The binder, a nanobody, covers a mostly helical face of the plasmid stabilization protein ParE from Caulobacteraceae. Charged and polar side chains surround hydrophobic ones on this surface, with a strand along one edge. Every structure here is computed, and each verdict on binding comes from a prediction about the interface rather than a measurement.

Target sequence: MRRLEIARKARRDIDHLLWESQKLHGPRAAERYQRLISVAFSDLRSDPACPTSRPGEIGDLRLYALRVPARRLKGADRVSAPPHVVAYRFDDDRVMILRLLHEAMDLPDHLRLAASAEDGEA

Starting binder: QVQLQESGGGLVQAGGSLRLSCAASGTTDDIIVMGWYRQAPGKEREFVATIYEGGNTYYADSVKGRFTISRDNAKNTVYLQMNSLKPEDTAVYYCAVNLLLSPDSAYWGQGTQVTVSS

A model of the two together, with the target as the first chain:
Amino acid sequence: MRRLEIARKARRDIDHLLWESQKLHGPRAAERYQRLISVAFSDLRSDPACPTSRPGEIGDLRLYALRVPARRLKGADRVSAPPHVVAYRFDDDRVMILRLLHEAMDLPDHLRLAASAEDGEA
Amino acid sequence: QVQLQESGGGLVQAGGSLRLSCAASGTTDDIIVMGWYRQAPGKEREFVATIYEGGNTYYADSVKGRFTISRDNAKNTVYLQMNSLKPEDTAVYYCAVNLLLSPDSAYWGQGTQVTVSS
């Protein structure tokens, strides 16, 4: 599997998402959502060009909706209708997670900022 | 893989204070969330508090205002300051951490006993 790199903005997205889930739905819900994110990242490390991901509108960015891996989580691990999308890039060596964005956000504007930040951020 | 070392438990009178610590080692993965759970004899393990890498916290209703969770990311260590302790706080306290890349349950420590006498 490729190495996984998580941009600072993506870490903040994950942190906020999990904290909000716990606040709204309790610690068990946050644990399930964290597991879902972990499964999604594993999917991308295994096959970052998989048919269930799609090209983004900007550069070589790709999008992977959490609803895709959510279909494999059942019973106690189930996450109902997760609204987030992983924005990422990859090369031969690594998968770079850039953002986790809510699908209701204006994705083109946020994806342009994610692409610029990854390229220019130290 | 992940090793968790709790400390700071003990016997204390009601109204007293204790500070628990838990150091995590044995991983290069990000510890996205650290927390405390507790289990009294004959009861199910219950949530106490969590703290996220960015500093956001969440508490069980039964401990709000009395307990404070904090973490030192450089040391991969989480703390629980327990004030105004009550006999119903008597339990084994477990440290738990979640790794971002682990698809399974949280990693758990061995637990530390907290006993609050009336």

Numbering runs sequentially along each chain and follows no antibody scheme. All mutations are in the binder. Initially, CDR1 meets target R11, I14 and L18, CDR2 lies along target D15 to K23, and CDR3 reaches target L4, I6 and Q34 to S38.

## Variant 1

The mutation is T to E at position 57, in CDR2, where the backbone hydrogen-bonds to target W19. Predicted binding is about the same, so the starting design remains the running best. Glutamate keeps the bond, which needs no particular side chain.

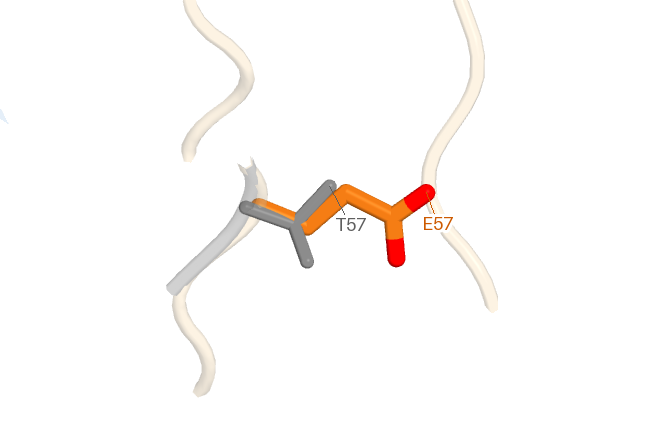
T to E at position 57, with no target residue near enough to draw; close-ups show old side chains in gray, new ones in orange and target residues in blue. The close-ups each come from a single predicted structure, whose polar contacts are dashed; a bond that most other predictions lack is treated as absent in the text.

## Variant 2

G to L at position 54 adds a side chain to a CDR2 residue whose backbone bonds to target D15. This is expected to help, and it becomes the running best. Leucine retains the bond and rests against target R12 and D15. Covering their aliphatic portions probably outweighs the loss of contact between binder I32 and target I14.

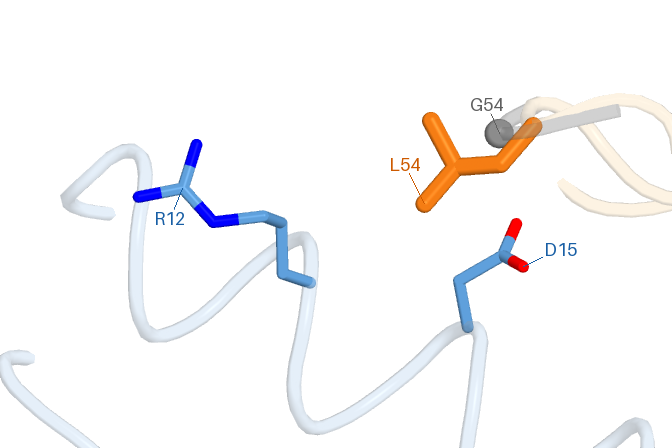
G to L at position 54, with target R12 and D15.

## Variant 3

D to E at position 104 lengthens a CDR3 residue that only grazes target R35. The prediction hardly moves, and the mutation is not kept. Glutamate is just as peripheral, and nearby shifts, including a bond from binder S105 to target R35, bring no net benefit.

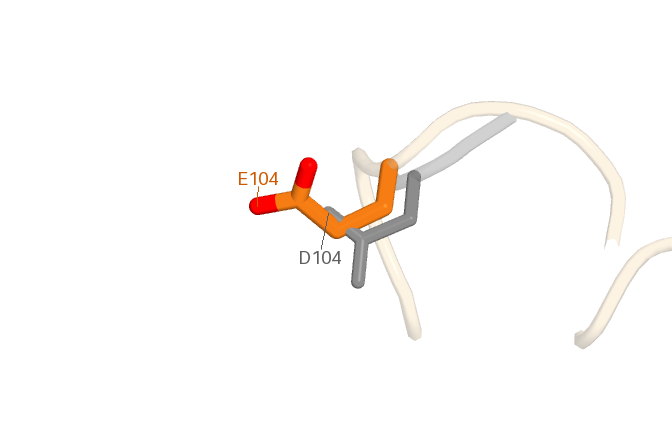
D to E at position 104, with no target residue within drawing range.

## Variant 4

This variant combines L to Q at position 54, L to D at position 101 and S to N at position 102. The leucines contact target R12 and D15, and target L4, respectively, while the serine backbone bonds to target Q34 and S38. The set is expected to hurt greatly and is discarded. No reliable binding arrangement emerges. Losing hydrophobic contact in both loops is a plausible cause, but the mutations cannot be separated.

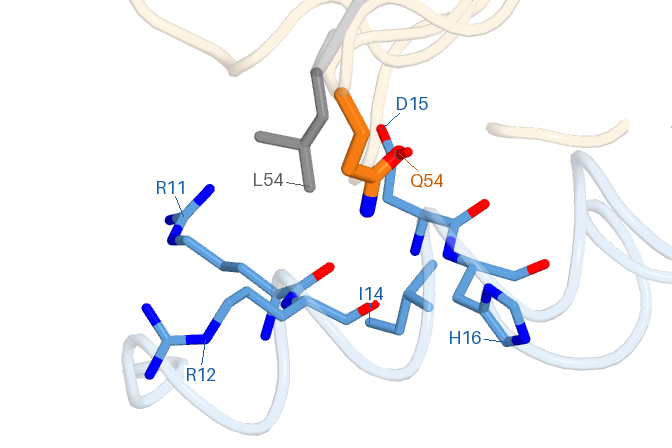
L to Q at position 54, laid onto the earlier pose, with target R11, R12, D15 and H16.

## Variant 5

L to Q at position 100 alters a CDR3 residue lying against target I6 and I14, with a backbone bond to target S38. This is expected to hurt severely, and leucine stays. The model cannot place the binder with confidence, probably because a polar amide is a poor partner for the isoleucines.

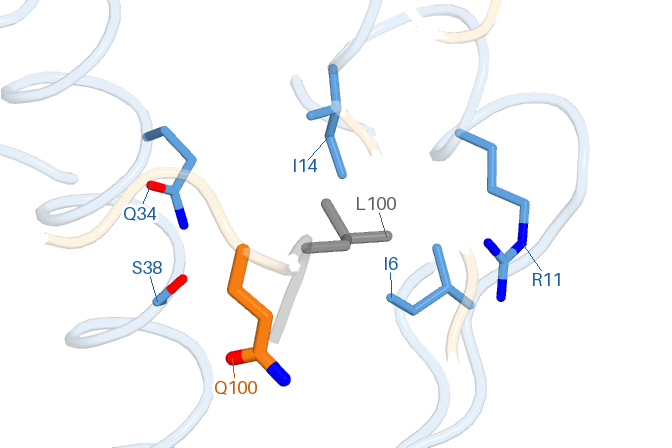
L to Q at position 100, laid onto the earlier pose, with target I6, R11 and I14.

## Variant 6

S to G at position 105 removes a CDR3 side chain that just brushes target E31. The change is expected to help and joins L54 in the running best. Glycine makes little contact itself, although binder I32 regains target I14. The contacts do not clearly explain the gain; added backbone freedom may let the loop settle.

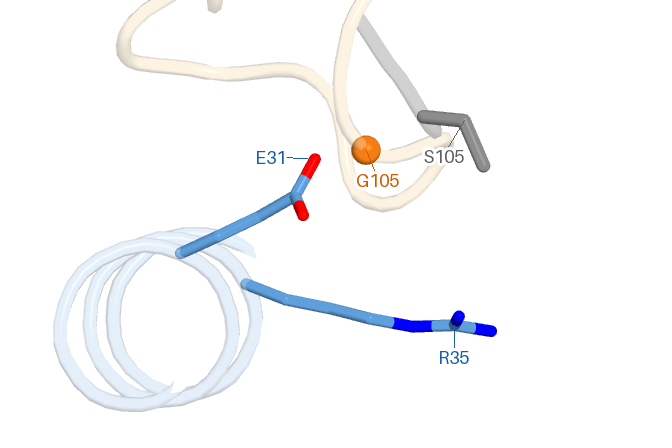
S to G at position 105, with target E31 and R35.

## Variant 7

The mutations are I to N at position 32, N to Q at position 98 and L to Y at position 100. Beforehand, I32 in CDR1 contacts target I14 and L18, N98 in CDR3 bonds to target E31 and Q34, and L100 lies against target I6 and I14. Together they are expected to help, and all enter the running best.

N32 trades hydrophobic contact for a hydrogen bond to target Q34. The longer Q98 lies along target E31 and Q34, bonding to the former's backbone and to the latter. Y100 keeps both isoleucines and reaches target R11, while binder L101 and P103 gain target S42. A closer overall fit is plausible, but no single mutation can take the credit.

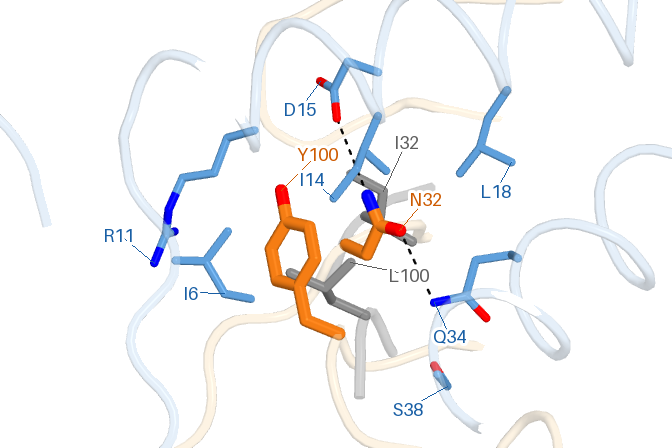
L to Y at position 100 and I to N at position 32, with target I6, R11, I14, L18 and Q34.

## Variant 8

Y to H at position 100 replaces the ring touching target I6, R11 and I14. The swap is expected to hurt, so tyrosine remains. Histidine holds target I6 and the backbone bond to target S38 but loses R11 and I14. As with glutamine, the site seems to need more hydrophobic bulk.

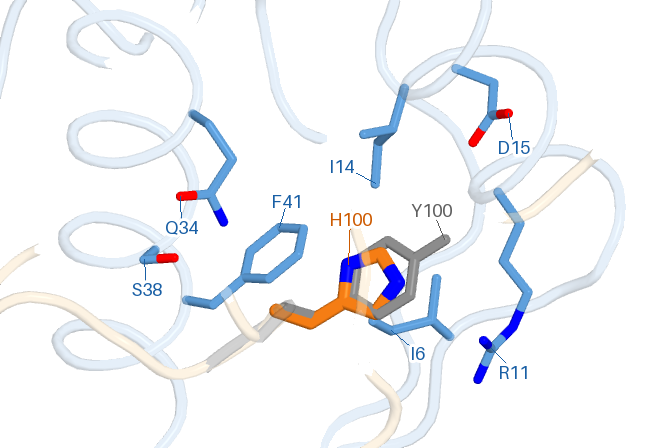
Y to H at position 100, with target I6, R11, I14 and S38.

## Variant 9

N to L at position 32 comes with E to D at position 53 and D to Y at position 104. The original residues respectively bond to target Q34, form a salt bridge from CDR2 with target R11, and skim target R35. The combination is expected to hurt badly and is dropped. Without a trustworthy pose, the cause is uncertain: leucine cannot make the side-chain bond, and aspartate may be too short for the bridge.

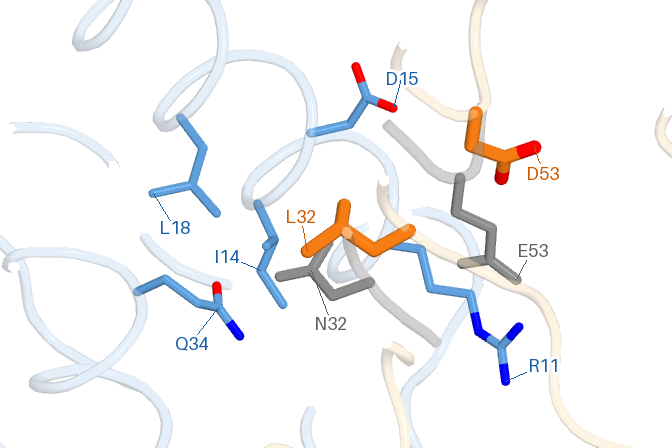
N to L at position 32 and E to D at position 53, with target R11, I14 and Q34.

## Variant 10

Here the mutations are G to F at position 55, G to A at position 105 and A to D at position 106, at sites only lightly touching target D15, R35 and E31, respectively. They are expected to hurt, leaving the running best unchanged. F55 stays marginal, and A105 and D106 make no stable contact. Bonds from binder N32 to target Q34 and from the binder L99 backbone to target S38 disappear, suggesting an indirect disturbance of the loops.

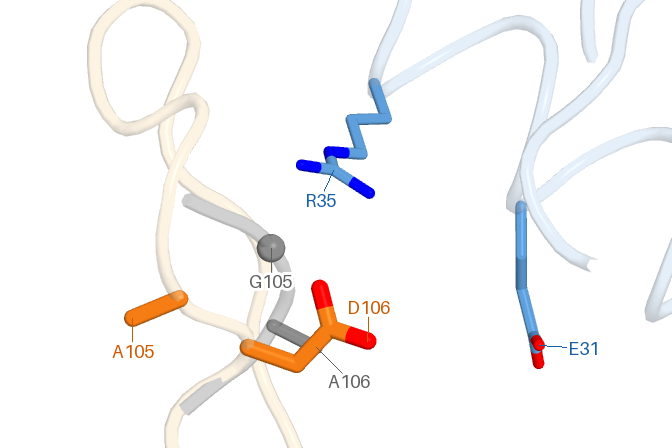
A to D at position 106 and G to A at position 105, with target E31 and R35.

## Variant 11

D to L at position 30 replaces a CDR1 residue that forms a salt bridge with target R11. The expected effect is neutral, and aspartate is retained. Leucine leans on that arginine instead, and binder Y100 gains a bond to target D15, perhaps offsetting the lost bridge.

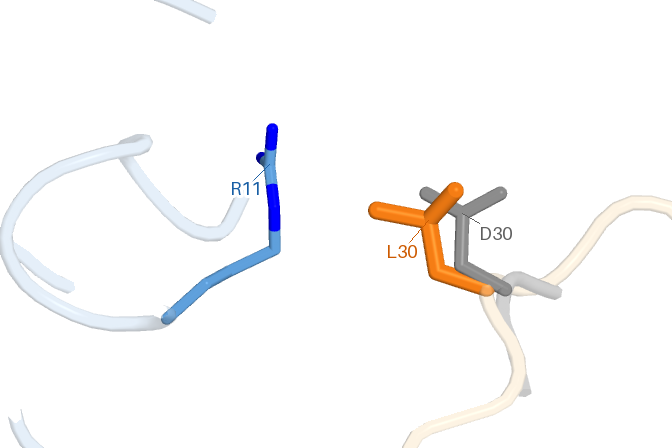
D to L at position 30, with target R11.

## Variant 12

Y to E at position 52 changes a CDR2 residue nestled against target D15, L18 and W19, with hydrogen bonds to target Q22 and the L18 backbone. This is expected to hurt greatly and is not adopted. No dependable complex is predicted. Glutamate likely forfeits the ring's packing while bringing negative charge near target D15.

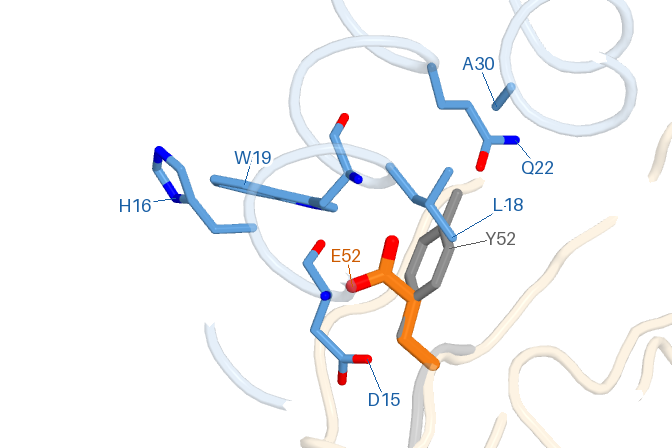
Y to E at position 52, laid onto the earlier pose, with target D15, L18, W19 and Q22.

## Variant 13

T to Y at position 50 enlarges a CDR2 residue that hydrogen-bonds to target Q22. The larger residue is expected to hurt, so threonine stays. Tyrosine touches target Q22 and E31 and bonds to E31, but loses the Q22 bond. That bond, or a compact side chain, may matter more than extra contact.

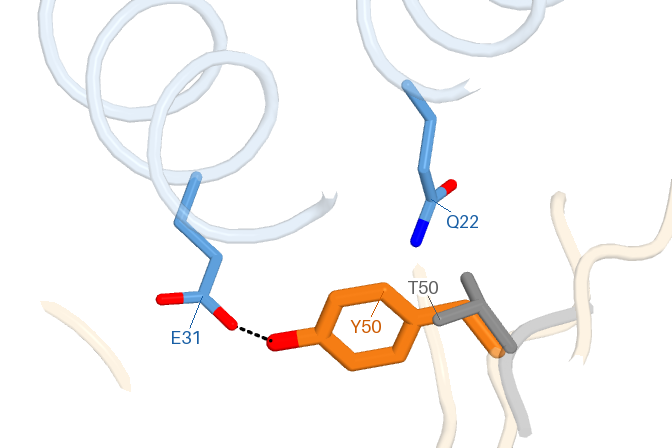
T to Y at position 50, with target Q22 and E31.

## Variant 14

Y to L at position 58 is combined with S to N at position 102 and P to L at position 103. Y58 in CDR2 covers target Q22 and K23, and the S102 backbone bonds to target S38. P103 in CDR3 contacts target V39 and S42, with a backbone bond to target R35. The set is expected to hurt substantially and is set aside.

L58, N102 and L103 add contact with target W19, Q34 and S38, respectively. However, the R35 bond vanishes, as do those from binder Q98 to the target E31 backbone and from binder L99 to target S38. CDR3 may be distorted, although the responsible mutation is unclear.

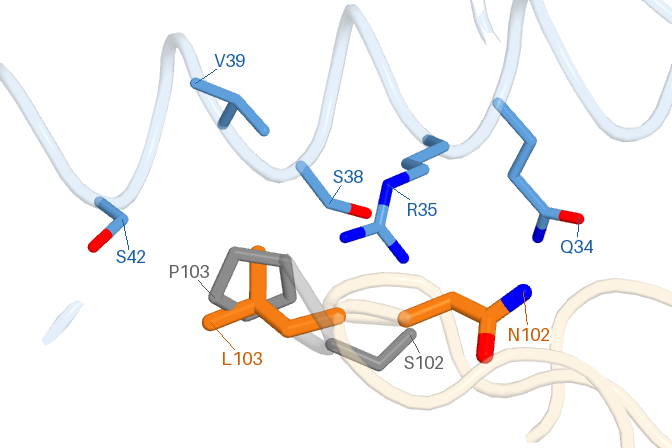
P to L at position 103 and S to N at position 102, with target Q34, R35, S38, V39 and S42.

## Variant 15

P to S at position 103 alone replaces the ring beside target V39 and S42. It is expected to hurt, and proline is kept. Serine preserves the target R35 bond and V39 contact but loses S42, while binder L101 loses target S42 and R45. Proline's rigidity probably holds this stretch against the helix.

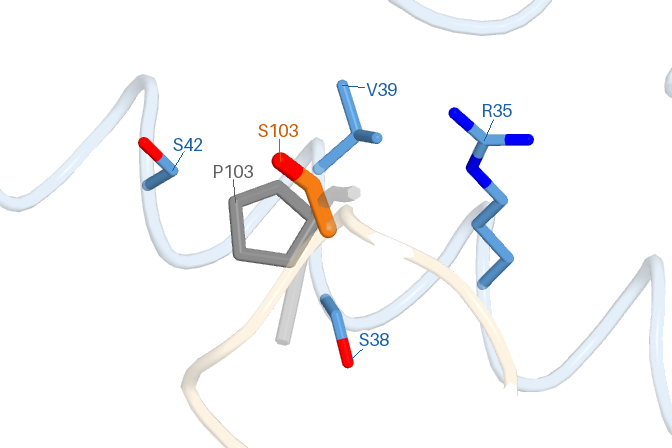
P to S at position 103, with target R35, V39 and S42.

## Variant 16

T to F at position 57 puts a ring on the residue whose backbone bonds to target W19. Predicted binding is essentially unchanged, and threonine stays. Like glutamate, phenylalanine keeps the bond and adds no contact.

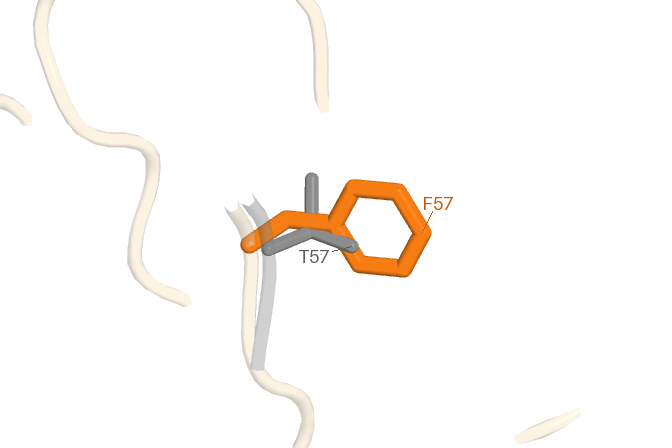
T to F at position 57, with no target residue close enough to show.

## What the predictions favor

The overall best is variant 7, carrying binder N32, L54, Q98, Y100 and G105. Its interface is confidently modelled, and it is predicted to bind far better than the starting design.

Final binder: QVQLQESGGGLVQAGGSLRLSCAASGTTDDINVMGWYRQAPGKEREFVATIYELGNTYYADSVKGRFTISRDNAKNTVYLQMNSLKPEDTAVYYCAVQLYLSPDGAYWGQGTQVTVSS

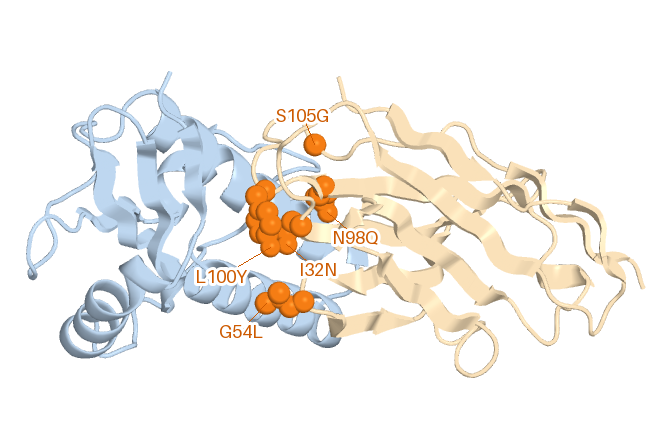
The final complex, with the target pale blue, the binder pale orange and side chains that differ from the start as orange spheres.

The predictions favor tyrosine at binder position 52 against target L18 and W19, and a large, mostly hydrophobic residue at position 100 over target I6 and I14. They also favor leucine at 54, a small hydrogen-bonding residue at 50, proline at 103 and glycine at 105. Binder N32 and Q98 supply amides for target Q34 and E31, though their benefit is shown only together with Y100. CDR3 backbone bonds to target Q34, R35 and S38 appear worth preserving.

Binder positions 30 and 57 tolerate the substitutions tried, and position 104 accepts either acid. The changes to avoid are glutamate at 52, glutamine or histidine at 100, tyrosine at 50 and serine at 103, along with combinations that add side-chain contact at the expense of the CDR3 backbone bonds.